Tuning a minibinder against a MarR family regulator

The target is a MarR family winged helix-turn-helix transcriptional regulator from Actinomycetes. Its site is mostly helical, a nonpolar patch bordered by charged and polar side chains.

Target sequence: MPTQQPQNLASPVATQPLNSAEERLWRSLQKLLVALPRALDEDLLRSTGLSLTQYIVLAHLSEAEGNRLRMTDLAAATALSASRITRLVETLRVQGLAVKRPHLTDARGYMAVLTEAGRQRLVGAYPAHLASARRRVMDQLDPALVHRLAEELQAVADPLLSRCQASPDPCEKSSVYGEVPTNSSNWPTPT

Starting minibinder, 83 residues: SRQKRLNAYEKEFLPQFKDLMRRMFGNAGKKPPSPEEYRRDYLTAADGHIKYLLLNDGEKYGFNDEDAKELMKMLKEELEKNQ

In silico complex, binder last:
């Protein structure tokens, strides 16, 4: 890519660099994406013995009708790969917190099903997770800004999560969650 | 200031805990729980909540093992009142 283009008279619109405020926001988001899941995971493990991803899987199962989801739907809801979901569900099976059942109408599909033990484990863990989110996130924020922050973050998150799932048009097998550099980012145009 | 800590819990957290219990049973169109199921889940959630306070937020409230026992007693008494 040329660092100094003579003239963009007929060129497509070039990607604009982030301004300084946008860069600070982006770097803060990157820090949160790395640090927040780790902190929540540590809190949950210490007080409940569940990892964050185990908790999230149990929570989705508990919210689903019949306390069950297709393995593919569970992967979509958690934004985890099929292989990660398979391993997580197997870990939960070994612990007696979930089981796998054949899908009723699709002989090749499997349902992950929450057991009563899994439901009880989630019931005991939910207060700790809520308190962790309050301590780690909500208590750090100006309460007057929480409503506005929720609106803005939802506006960013909703297109990322729903577009591939809601449209009959195929979402291009999107790399939306492709690899992101950990600390240094020449985002969005690494050259 | 033990009584002050317990009063703060009753004022700030008990309503939220009751709301949490209500939401857990209202999700996903589930049948209402039996009284035994509700009692079991209530006590399980209360234990998890108190364990969290002991491990993660004891300094903020000065929360110790004796406070945990008293709080569990308060939660059990609240459960009995709403049966």

At the start, the binder's first helix lays L20 and M24 against the patch formed by target V123, Y126 and P127. Its second helix reaches from target E116, R119 and Q120 across to R46 and S47. All structures and binding effects here are computed, not measured. Each mutant is made from the best design so far and compared with it, and every substitution is in the binder.

True or false: Y to T at position 52 weakens predicted binding?

Result: False, it strengthens it, and T52 is carried forward. On the second helix, Y52 lay against target A128, A131 and S132 and hydrogen bonded to R135. Threonine keeps only the A128 contact, and the binder shifts. The smaller side chain may let the helix settle more comfortably.

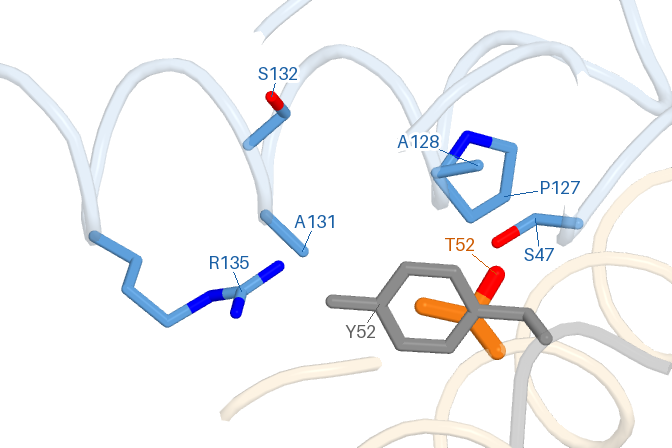
Y to T at position 52 near target A128, A131 and R135, with the old side chain gray, the new one orange and target residues blue. Only one of the repeated predictions is pictured each time, with dashes for its possible hydrogen bonds; the text goes by what most predictions agree on, which may be fewer bonds.

With R to K at position 23, K to R at 31 and P to M at 33, is the binder stronger or weaker?

Result: Neither; predicted binding is about equal, and the mutant is set aside. Position 23 loses its faint contacts, loop residue R31 only grazes target N67, and M33 gives up proline's contact with target P190. The lost contacts seem to contribute little.

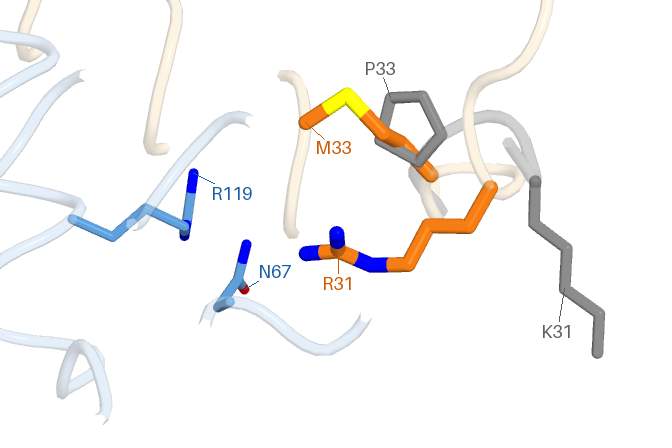
K to R at position 31 and P to M at 33, with target N67 and R119.

Should I expect K to D at position 31, D to Q at 41 and G to L at 48 to leave binding intact, or change it?

Result: Change it, much for the worse in the prediction, with no reliable placement on the target. Glutamine cannot keep D41's salt bridge to target R119, and leucine adds bulk where G48 lay close to target G124 and P127. Either could be responsible.

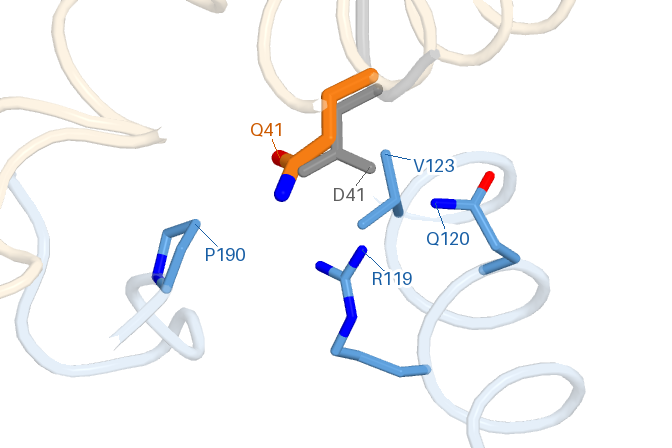
D to Q at position 41, with target R119, Q120 and V123.

True or false: L to R at position 20, D to E at 41 and A to E at 45 make a weaker binder?

Result: True, it is predicted to be far weaker, and its bound arrangement is uncertain. L20 rested on target Y126, P127 and L130, while A45 brushed target V123 and P127. Bringing two charges to this nonpolar patch may be costly, as may lengthening the acid at 41.

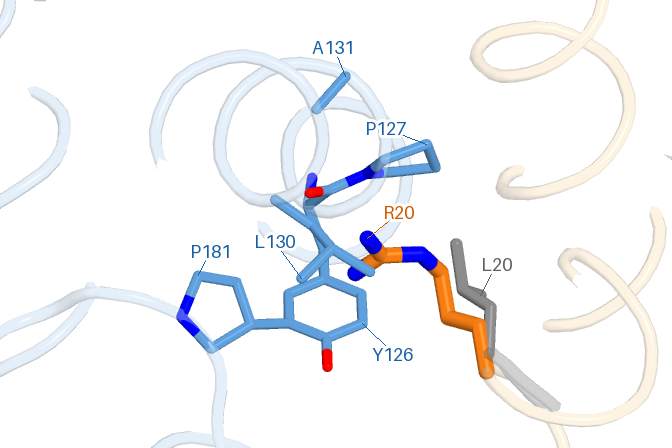
L to R at position 20, with target Y126, P127 and L130.

Which better describes the mutant with F to Y at position 25: a stronger binder or a weaker one?

Result: A stronger binder, as modelled, so Y25 joins T52. The substitution adds a hydroxyl on the first helix, and the binder repositions. Neither ring holds a lasting contact with the target at this stage, so the contacts do not explain the gain.

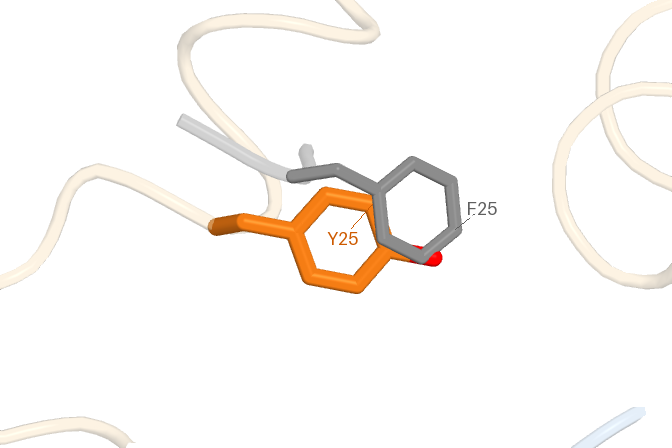
F to Y at position 25, with no target residue near enough to draw.

Should I expect binding to stay intact with L to A at position 20, D to E at 41 and L to M at 55?

Result: No, predicted binding falls sharply, and no dependable complex emerges. Alanine removes most of the side chain that covered target Y126, P127 and L130. Glutamate may misplace the charge facing target R119, and methionine alters the residue beside target R46 and S47. Their effects cannot be separated.

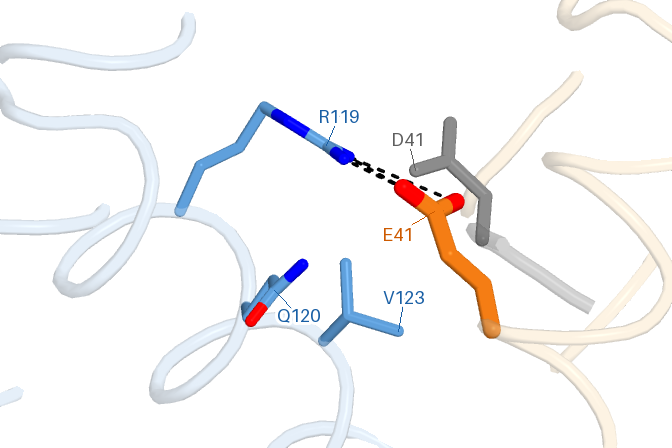
D to E at position 41, with target R119, Q120 and V123.

True or false: L to K at position 20, R to T at 23 and N to Y at 27 weaken binding?

Result: True, computed binding is much weaker, and the binder's position is unclear. R23 had no stable contact and N27 only skimmed target S175. That makes the loss of L20's nonpolar packing a plausible cause, though it is not isolated.

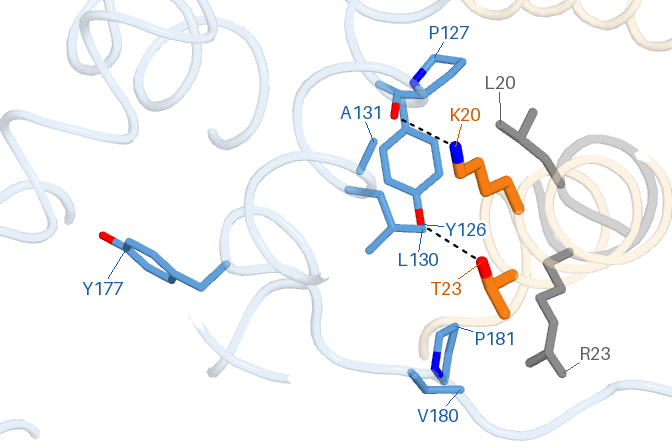
L to K at position 20 and R to T at 23, with target Y126, P127 and L130.

Do R to N at position 23, R to E at 40 and L to A at 55 give a stronger binder or a weaker one?

Result: Neither; it is expected to bind equivalently and is not kept. R40 formed a salt bridge with target E116 but sat near the like charge of target R119. E40 loses the bridge and faces a like charge in E116. A55 still meets target R46 and S47, N23 brushes target Y126, and T52 gains a hydrogen bond to the target's A128 backbone. Gains and losses may cancel.

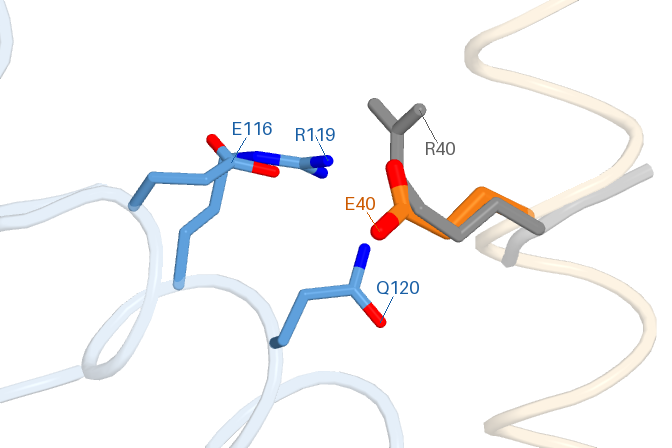
R to E at position 40, with target E116, R119 and Q120.

Should I expect N to V at position 27, A to G at 45 and T to S at 52 to preserve binding, or change it?

Result: Change it, with a large predicted loss and no trustworthy bound structure. Glycine can loosen a helix, and serine lacks the methyl group that may help T52 fit against target A128. Both seem likelier causes than disturbing N27's faint contact with target S175.

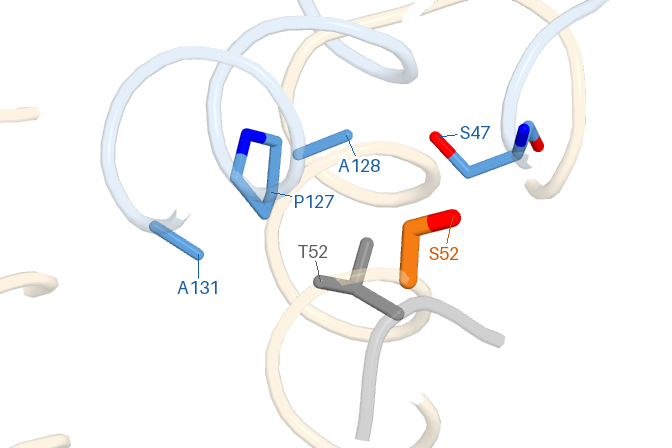
T to S at position 52, with target P127, A128 and A131.

True or false: D to V at position 41 makes a weaker binder?

Result: True, far weaker by prediction, with no clear docking. D41 formed a salt bridge with target R119, hydrogen bonded to Q120 and leaned on V123. Valine's side chain can make neither polar interaction, which suggests that this design depends on them.

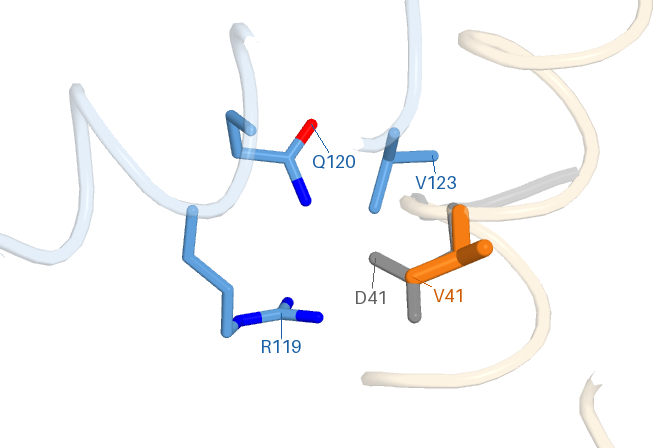
D to V at position 41, with target R119, Q120 and V123.

Which better describes the mutant with L to D at position 55: stronger or weaker?

Result: Weaker, as computed. Leucine lay against target R46 and S47, whereas aspartate hydrogen bonds to S47. The binder moves, so K30 gains a hydrogen bond to the target's S62 backbone while L20 leaves target L130. The new bonds apparently do not repay the lost packing.

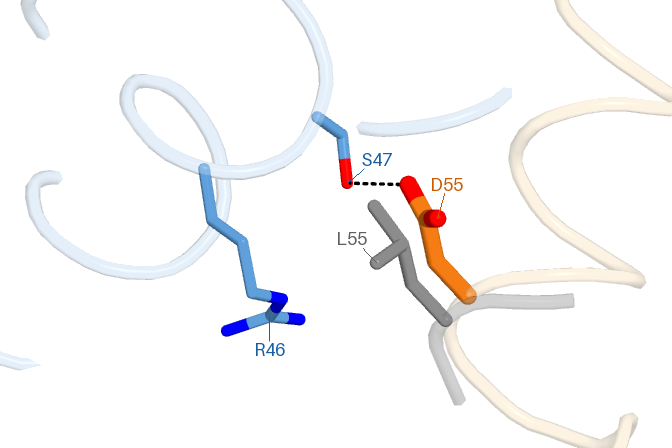
L to D at position 55, with target R46 and S47.

Should I expect N to F at position 27, H to I at 49 and N to D at 56 to leave binding intact?

Result: No, modelled binding is far worse, and the complex is uncertain. H49 rested on target P127, and N56 hydrogen bonded to target R46 and R135. Aspartate might seem to suit those arginines, but any benefit could be outweighed by losing the histidine ring or adding bulk to the loop.

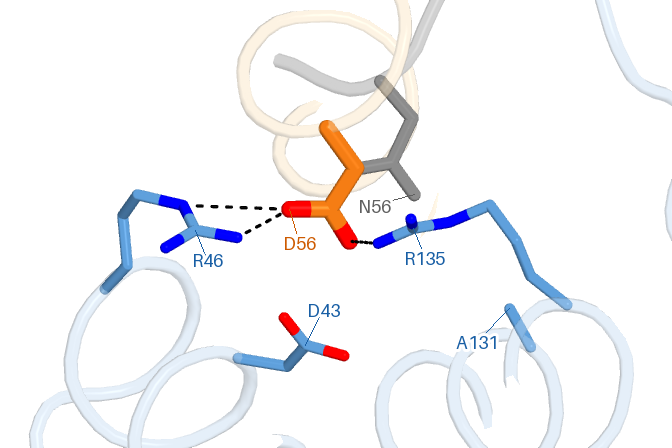
N to D at position 56, with target D43, R46 and R135.

True or false: R to Y at position 40, T to Y at 44 and G to H at 48 weaken binding?

Result: True, the predicted loss is large, and the binder cannot be placed reliably. The substitutions remove the salt bridge to target E116 and the threonine that hydrogen bonded to target Q120. Three rings along one helical face probably also crowd the target.

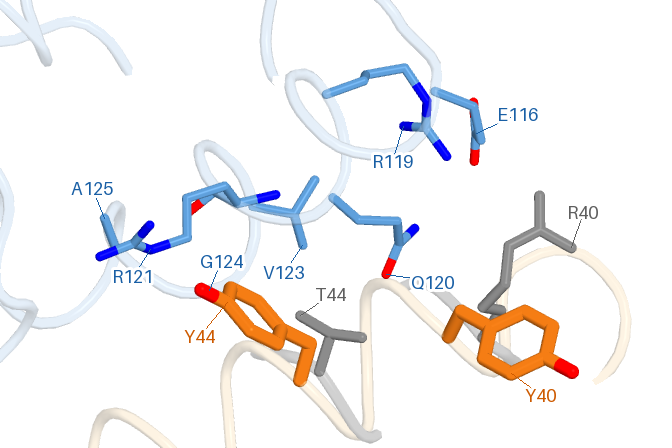
T to Y at position 44 and R to Y at 40, with target E116, Q120, V123 and G124.

With L to K at position 20, R to K at 40 and A to Y at 45, is the binder stronger or weaker?

Result: Neither; predicted binding barely moves, and the best design so far stands. In a shifted arrangement, K20 retains only target Y126, while Y45 covers target V123, Y126 and P127. K40 keeps the salt bridge to target E116. The tyrosine may replace leucine's packing, which would explain why K20 is tolerated this time.

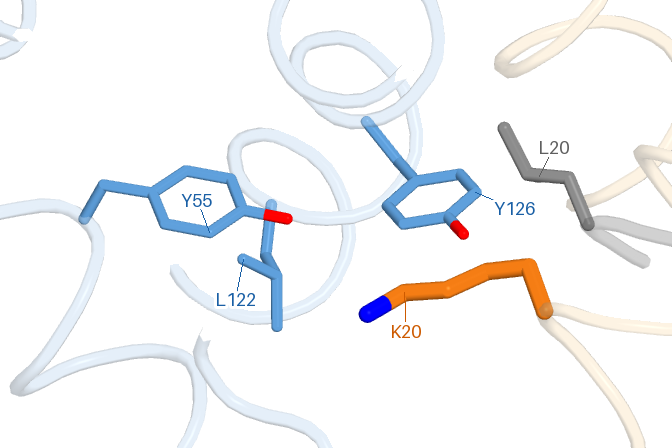
L to K at position 20, with target Y55, L122 and Y126.

Should I expect Q to M at position 16, R to K at 40 and D to V at 41 to leave binding intact, or change it?

Result: Change it, greatly for the better in the prediction, and all three are kept. Q16 had no lasting contact, but M16 lies across target Y126, P127 and L130. The binder shifts, with L20 moving from target P127 and L130 to V123, and D19 hydrogen bonding to target Y126. K40 pairs with target E116 without arginine's close approach to R119, and V41 rests on target V123. Valine was very damaging alone, so its effect depends on its companions, perhaps because the new arrangement no longer needs aspartate's polar contacts.

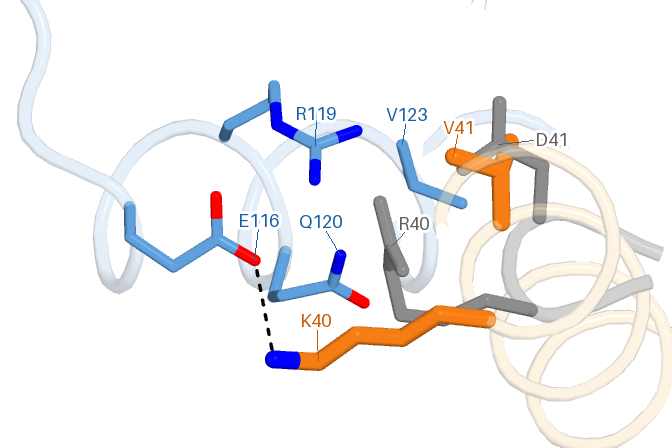
D to V at position 41 and R to K at 40, with target E116, R119, Q120 and V123.

This mutant is the best overall and is predicted to bind far better than the starting design. It carries M16, Y25, K40, V41 and T52.

Final sequence: SRQKRLNAYEKEFLPMFKDLMRRMYGNAGKKPPSPEEYRKVYLTAADGHIKTLLLNDGEKYGFNDEDAKELMKMLKEELEKNQ

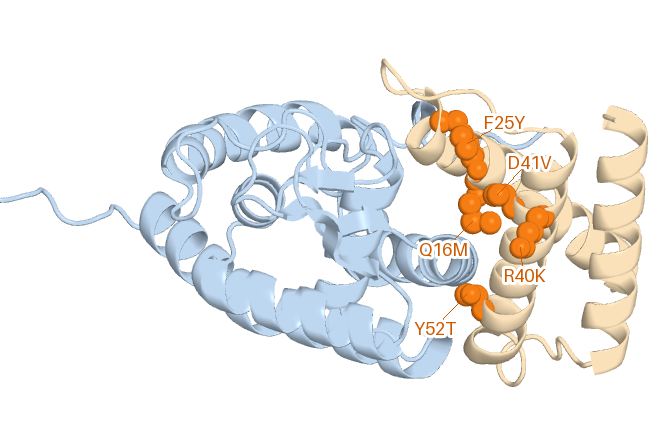
The final complex, with the target pale blue, the binder pale orange and side chains that differ from the start as orange spheres.

The predictions favor nonpolar cover over target V123, Y126, P127 and L130, supplied by binder M16, L20, M24 and V41, with H49 alongside. Around that patch they favor polar partners: binder K40 for target E116, binder T44 for target Q120, and binder E37 and Y25 for target R119, which both contact in the final complex. Farther along the second helix, they prefer threonine to tyrosine at 52 and leucine to aspartate at 55.

The predictions argue against removing L20 or D41 without compensating contacts elsewhere. Bulky residues at 44 and 48 and glycine at 45 also look unfavorable, although that evidence comes only from combined substitutions.